The target is a HicB family antitoxin from a type II toxin-antitoxin system of Mesorhizobium.

Target sequence: MAGYRINVEPDDNGTLLITCPQLPIVVTFAEDEQGVRQHAVDAIETALASMIDDGEDVPRPDGQPGLVIDLPALTWLKLNLYWSLRDADITRAELARRLDWKRESVDRLFRLDHRSRLEQLEAAFSALGRTVEVDIRVAA

Starting binder sequence: MEEEELELIKEFAKKFLRVNKKWGPEEEATEELIKEVRQALKEEGEEISQFNINRYLLKKLKRKR

Folding the sequences together gives this model.
């Protein structure tokens, strides 16, 4: 599961209201069903980026049934790196020391709008004692 | 200009507050609140967007408990 579940319901002005139970700040809308995924991903990523920039805890998906919007793979990796760093109770400065990187290079890993290289993300996970595994599934 | 911004904030705030009333004290998109939101966003140099309005209101609701 690589995303958060959303609720979609008709609004009183002919649009579709989009909410995310685990991320209360996510309240947005789409003109029709075709726009739901794009607007939901945009809103969720904006919220996650803001929470990460502020150093806030980000709730992990709770696994409840529903309409789950998968995040882009790079976003999902960066989000998991954020959780891994906080679980380890390690600062970004300490991660930079472990990797022998400048602090700025570590900071970019946590910017959701930065196209980080996969090898850099893998090195960061390794420095936290983690290994990345990839599963490819048949689309629904 | 100002009137158009206040109407946009009113619409966005109503959606957020309706959805989130279970998370904090009941708030209404009153003229006072809408002007407060507009002023706060202007002071921070933030655009009037659904996200920025939601963020401001969410912080306000959490502070009221």
């Amino acid at each position: 599961m690589a995303g958060y579940r959303i609720n979609v319901e008709p609004d009183d002005n002919g649009t579709l209201l989009i909410t995310c139970p685990q991320l209360p700040i996510v309240v947005t809308f789409a003109e029709d069903e075709q726009g739901v995924r794009q607007h939901a991903v945009d809103a969720i990523e904006t919220a996650l980026a803001s929470m990460i920039d502020d150093g806030e805890d980000v709730p992990r998906p709770d696994g409840q049934p529903g309409l789950v919007i998968d995040l882009p793979a790079l976003t999902w990796l960066k989000l998991n790196l954020y959780w891994s760093l906080r679980d380890a109770d390690i600062t970004r400065a300490e991660l930079a020391r472990r990797l022998d990187w400048k602090r700025e290079s570590v900071d970019r890993l946590f910017r959701l709008d930065h196209r980080s290289r996969l090898e850099q993300l893998e090195a960061a996970f390794s420095a936290l004692g983690r290994t990345v595994e990839v599963d490819i599934r048949v689309a629904a | 200009m100002e009137e158009e911004e206040l109407e946009l904030i009113k619409e966005f705030a109503k959606k957020f507050l309706r959805v989130n009333k279970k998370w904090g004290p009941e708030e209404e998109a009153t003229e006072e609140l809408i002007k407060e939101v507009r002023q706060a966003l202007k002071e921070e140099g933030e655009e009037i967007s659904q996200f920025n309005i939601n963020r401001y209101l969410l912080k306000k609701l959490k502070r009221k408990r």

All structures and outcomes here are computed predictions, and none has been checked by experiment.

## Gln50His

Q: Gln50, in the binder's third helix, only grazes target Val27 and Phe29. What does Gln50His do?

A: Predicted affinity increases greatly, and this variant becomes the parent sequence. His50 lies against target Phe29 and His39, hydrogen bonding to His39 and the Phe29 backbone. The binder shifts: its Leu8 and Glu11 gain contacts, while its Phe16, Val19 and Phe51 lose some. A ring that can both pack and hydrogen bond probably anchors this spot better.

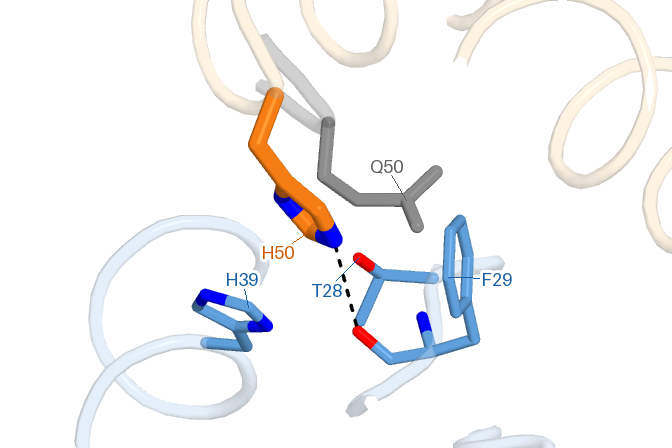
Gln50His with the old binder laid onto the new pose, showing the old side chain in gray, the new in orange, and target Thr28, Phe29 and His39 in blue. Only one of the repeated predictions is pictured each time, with dashes for its possible hydrogen bonds; a bond that most other predictions lack is treated as absent in the text.

## Lys59Glu

Q: Binder Lys59, in helix 3, has no lasting contact with the target. Does reversing its charge with Lys59Glu matter?

A: The mutation is predicted to be harmless, and the parent sequence stays. Glutamate finds no partner either, which likely explains the indifference.

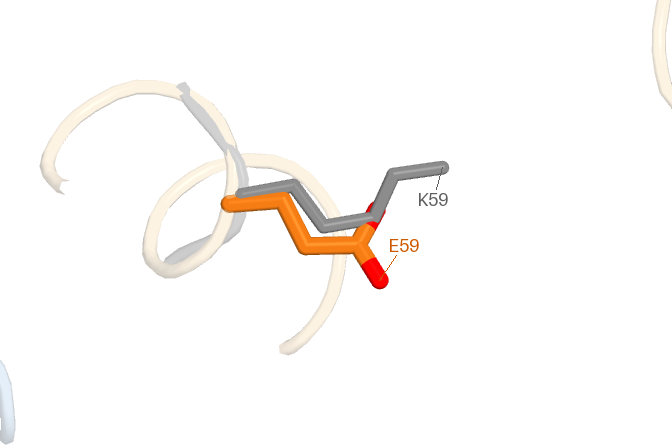
Lys59Glu, with no target residue near enough to draw.

## Glu11Asn

Q: Binder Glu11, in helix 1, hydrogen bonds to target Asn13 and Thr15 and touches Thr15 and Phe29, close to the like charge of Asp11. How does Glu11Asn fare?

A: It scores about level with the parent sequence and is not kept. Asn11 retains target Asn13 and Phe29, and binder Arg18 gains a salt bridge to target Glu9. Relief from repulsion may offset the lost Thr15 contacts.

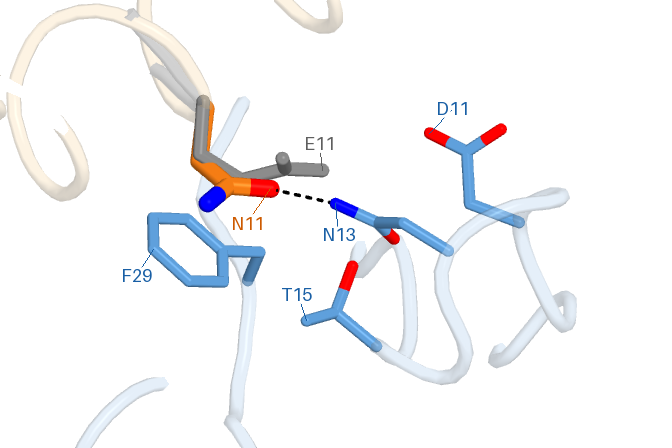
Glu11Asn beside target Asp11, Asn13, Thr15 and Phe29.

## Leu61Lys

Q: Binder Leu61, in helix 3, rests against target Ile25. What follows from Leu61Lys?

A: Predicted affinity hardly moves, so leucine stays. Lys61 still meets target Ile25 and adds a hydrogen bond to the Pro24 backbone. Its long carbon stem may stand in for leucine.

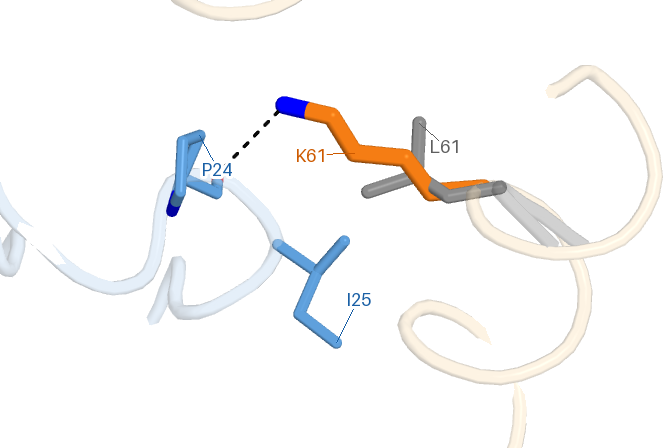
Leu61Lys beside target Pro24 and Ile25.

## Leu58Trp

Q: Binder Leu58, in helix 3, sits among target Ile25, Thr46 and Ala47. What happens with Leu58Trp?

A: The variant is predicted to bind far more weakly and is dropped. Trp58 touches target Pro24 and Ile25 but leaves Thr46 and Ala47, and binder Leu8 and Glu11 lose contacts too. The bulky ring probably cannot fit where leucine does, disturbing the wider interface.

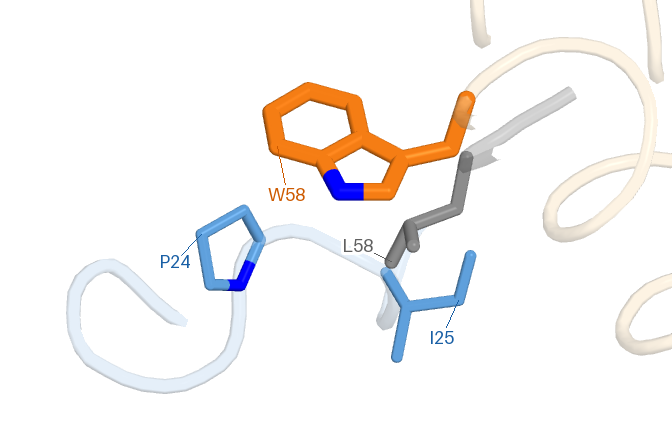
Leu58Trp near target Pro24 and Ile25, with the old binder laid onto the new pose.

## Phe12Gln/Lys15His/Arg55Leu/Lys62His

Q: In binder helix 1, Phe12 touches target Thr28 and Phe29, and Lys15 engages target Asp11, Thr15, Leu17 and Phe29. In helix 3, Arg55 meets target Thr46, and Lys62 reaches target Ile25, Ser50, Asp54 and Glu56. What does Phe12Gln/Lys15His/Arg55Leu/Lys62His do?

A: It scores far below the parent sequence and is discarded. No reliable bound arrangement emerges. Losing aromatic packing and the lysines' salt bridges is a plausible cause, but this variant cannot single out one mutation.

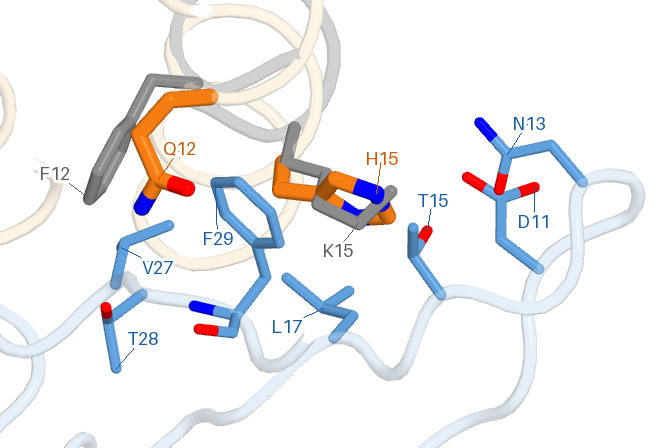
Lys15His and Phe12Gln laid onto the earlier pose, near target Asp11, Leu17, Thr28 and Phe29.

## Met1Ser

Q: Met1, at the binder's loop-like start, makes no steady contact with the target. How does Met1Ser compare?

A: It is predicted to be helpful and joins the parent sequence. Ser1 has no target partner either. Binder Lys62 gains packing against target Ser50, but the contacts do not really explain the gain.

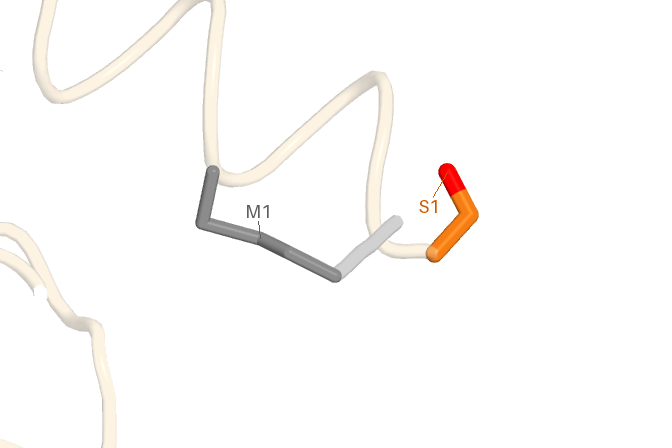
Met1Ser with the old binder laid onto the new pose and no target residue close enough to draw.

## Leu8Ile/Lys15Ile/Arg18Glu/Leu58Ser

Q: In binder helix 1, Leu8 touches target Phe29, while Lys15 and Arg18 form salt bridges with target Asp11. Binder Leu58 covers target Ile25, Thr46 and Ala47. What comes of Leu8Ile/Lys15Ile/Arg18Glu/Leu58Ser?

A: Predicted affinity decreases sharply, and the parent sequence stands. The binder cannot be placed with confidence. Removing positive charges near target Asp11, adding an acid there and shrinking a hydrophobic contact may all contribute.

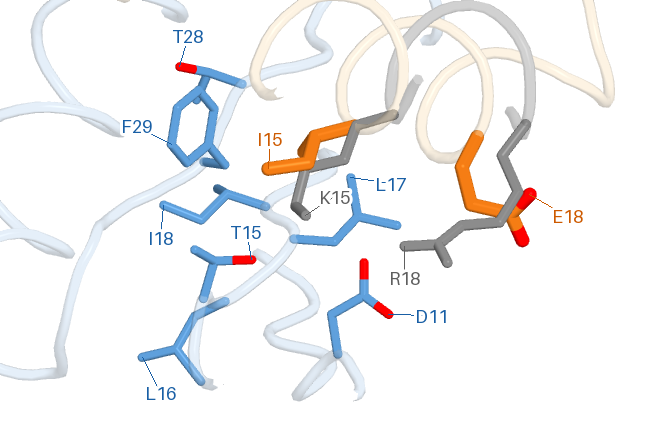
Lys15Ile and Arg18Glu laid onto the earlier pose, near target Asp11, Thr15, Leu17 and Phe29.

## Glu11Leu/Lys15Asn/Asn20Trp/His50Tyr

Q: Binder Glu11, Lys15 and His50 all touch target Phe29 and make polar bonds around it, while Asn20 in binder helix 1 skims target Val27. What is the effect of Glu11Leu/Lys15Asn/Asn20Trp/His50Tyr?

A: The combination is predicted to be very harmful and is not kept. It yields no trustworthy docking. Lost polar bonds and added bulk could both matter, and their effects cannot be separated here.

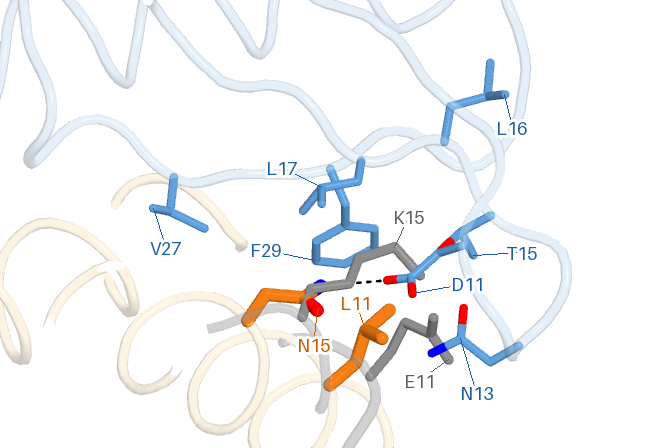
Lys15Asn and Glu11Leu near target Asp11, Asn13, Thr15 and Phe29.

## Arg65Gln

Q: Arg65, the binder's last residue, leans on target Ile25. Does Arg65Gln make a difference?

A: Predicted binding is about the same, and arginine remains. Gln65 only brushes target Ile25, suggesting that this tail contact contributes little.

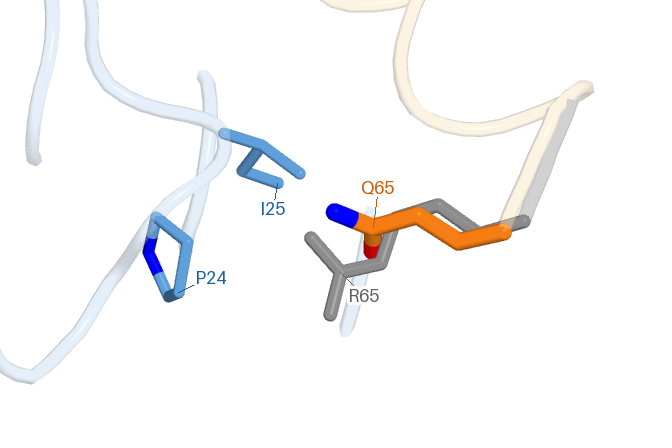
Arg65Gln near target Pro24 and Ile25.

## Lys15Ala

Q: Binder Lys15 forms a salt bridge with target Asp11, hydrogen bonds to Thr15 and lies across Leu17 and Phe29. What does Lys15Ala do alone?

A: The variant scores far below the parent sequence and is rejected. No dependable complex is predicted. Lysine seems to suit this site because its stem covers hydrophobic residues while its charged tip reaches polar ones. Its loss may also help explain the earlier combinations that put histidine, isoleucine or asparagine here.

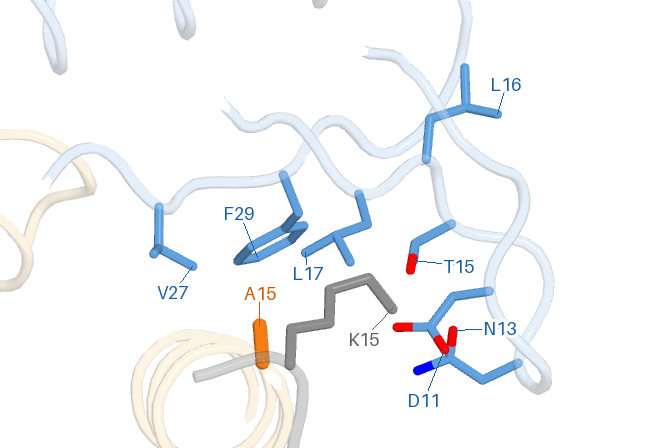
Lys15Ala near target Asp11, Thr15, Leu17 and Phe29.

## Asn20Met/Arg38Tyr/Glu44Ala/Phe51Lys

Q: Binder Asn20 scarcely reaches target Val27, and Phe51 in binder helix 3 touches target Asp42. Arg38 and Glu44, in binder helix 2, have no steady target partners. How does Asn20Met/Arg38Tyr/Glu44Ala/Phe51Lys fare?

A: It is predicted to bind more tightly and becomes the parent sequence. Met20 settles against target Ile25 and Val27, Lys51 still touches target Asp42, and the helix 2 positions remain unengaged. Binder Trp23 picks up target Pro24 and binder His50 bonds to target Glu31, while binder Glu11 leaves target Asp11 and Thr15. Methionine on a hydrophobic patch and lysine beside an acid are both plausible benefits, but neither is tested alone.

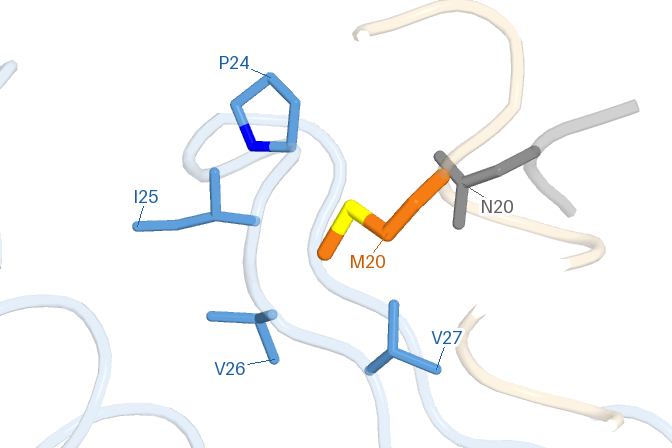
Asn20Met beside target Pro24, Ile25, Val26 and Val27.

## Lys59Glu again

Q: Binder Lys59 still lacks a steady target contact. What does Lys59Glu do in this parent sequence?

A: Once more it is predicted to be harmless and is not adopted. Glu59 engages nothing on the target, so either charge appears acceptable.

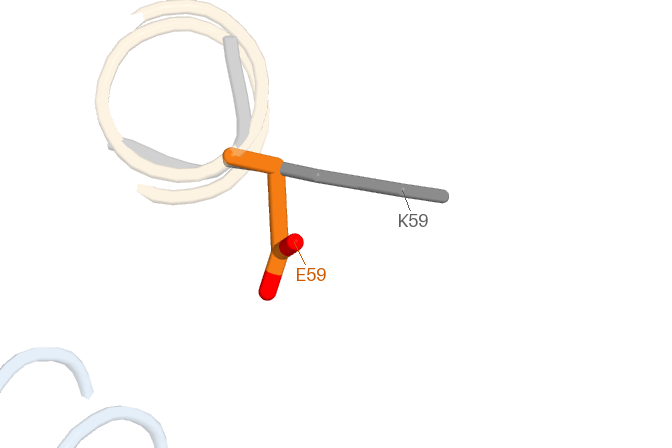
Lys59Glu, with no target residue within drawing distance.

## Lys14Arg

Q: Binder Lys14, in helix 1, has no persistent target partner. What about Lys14Arg?

A: Predicted affinity is essentially unchanged, so lysine stays. Arg14 does form a salt bridge with target Asp12, but competition from water may leave that pairing with little net value.

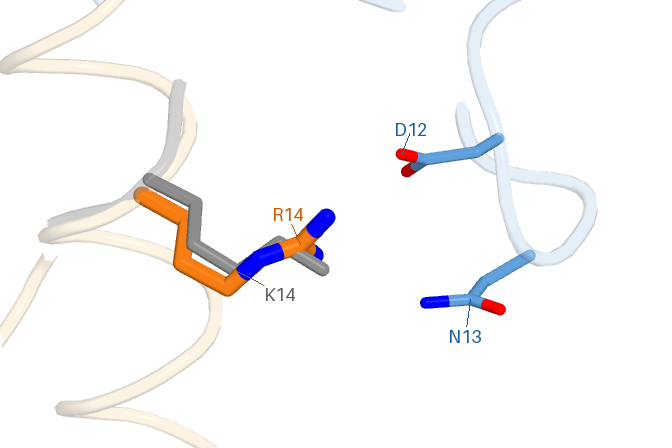
Lys14Arg near target Asp12 and Asn13.

## Leu61Tyr

Q: Binder Leu61 now makes no steady contact with the target. How does Leu61Tyr compare?

A: The variant scores alongside the parent sequence, which is retained. Tyr61 also finds no partner, consistent with a tolerant position at the edge of the interface.

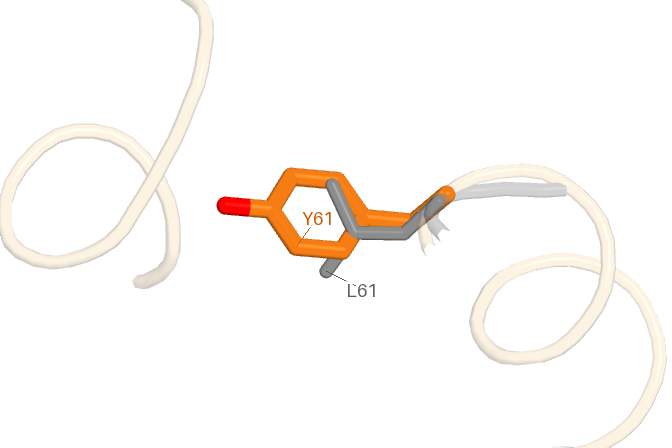
Leu61Tyr, with no target residue close enough to show.

## Asn54Ala

Q: Binder Asn54, in helix 3, lightly touches target Val27, Ala43 and Thr46. What results from Asn54Ala?

A: Predicted affinity decreases, and asparagine is kept. Ala54 holds no target contact, binder Trp23 loses target Pro24, and binder Leu58 loses target Thr46. Asparagine may help seat the surrounding interface despite its own faint contacts.

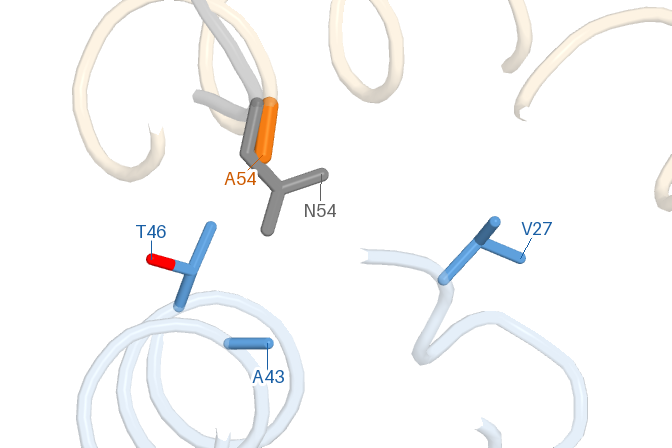
Asn54Ala near target Val27, Ala43 and Thr46.

## Leu8Ala/Glu11Asn/Arg18Ile/Arg55His

Q: On the binder, Leu8 grazes target Phe29 and Glu31, Glu11 meets target Asn13 and Phe29, Arg18 pairs with target Asp11 and Asp12, and Arg55 rests on target Thr46. What does Leu8Ala/Glu11Asn/Arg18Ile/Arg55His do?

A: It is predicted to bind much more weakly and is set aside. Ala8 and Ile18 lose touch with the target, Asn11 and His55 keep only glancing contacts, and binder Lys15 no longer packs against target Thr15 and Leu17. Glu11Asn was tolerated alone in an earlier parent sequence. The lost Arg18 salt bridges are a reasonable suspect, though no variant isolates them.

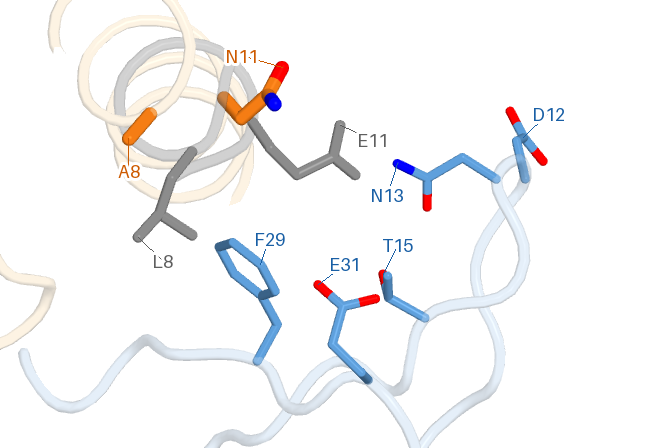
Glu11Asn and Leu8Ala near target Asn13, Phe29 and Glu31.

## What the predictions favor

The best design carries Met1Ser/Asn20Met/Arg38Tyr/Glu44Ala/Gln50His/Phe51Lys and is predicted to bind far more tightly than the starting binder.

Final binder sequence: SEEEELELIKEFAKKFLRVMKKWGPEEEATEELIKEVYQALKEAGEEISHKNINRYLLKKLKRKR

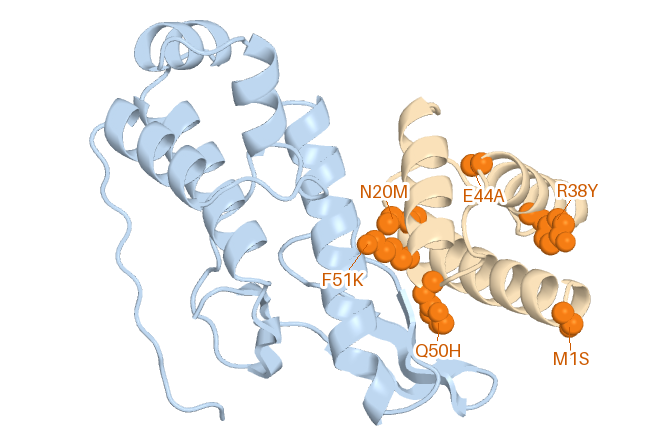
The whole final complex, with the target in pale blue, the binder in pale orange and side chains that differ from the start as orange spheres.

The predictions favor a binder that surrounds target Phe29 with both packing and polar bonds. The clearest evidence is for lysine at binder position 15, reaching target Asp11, and histidine at position 50, against target Phe29 and His39. Binder Phe12 adds aromatic packing, while binder Arg18 and Lys62 offer positive charge to target Asp11, Asp12 and Asp54, although these positions change only in combinations.

Around target Pro24, Ile25, Val27 and Thr46, the favored binder has leucine at 58 and asparagine at 54, with Val19, Met20 and Trp23 supplying further hydrophobic contact in the model. Binder positions 14, 59, 61 and 65 tolerate the mutations tried, without predicted gain. The changes to avoid are replacing the binder's Lys15, enlarging its Leu58 to tryptophan, trimming its Asn54 to alanine and, probably, removing other positive charges that face the target's acids.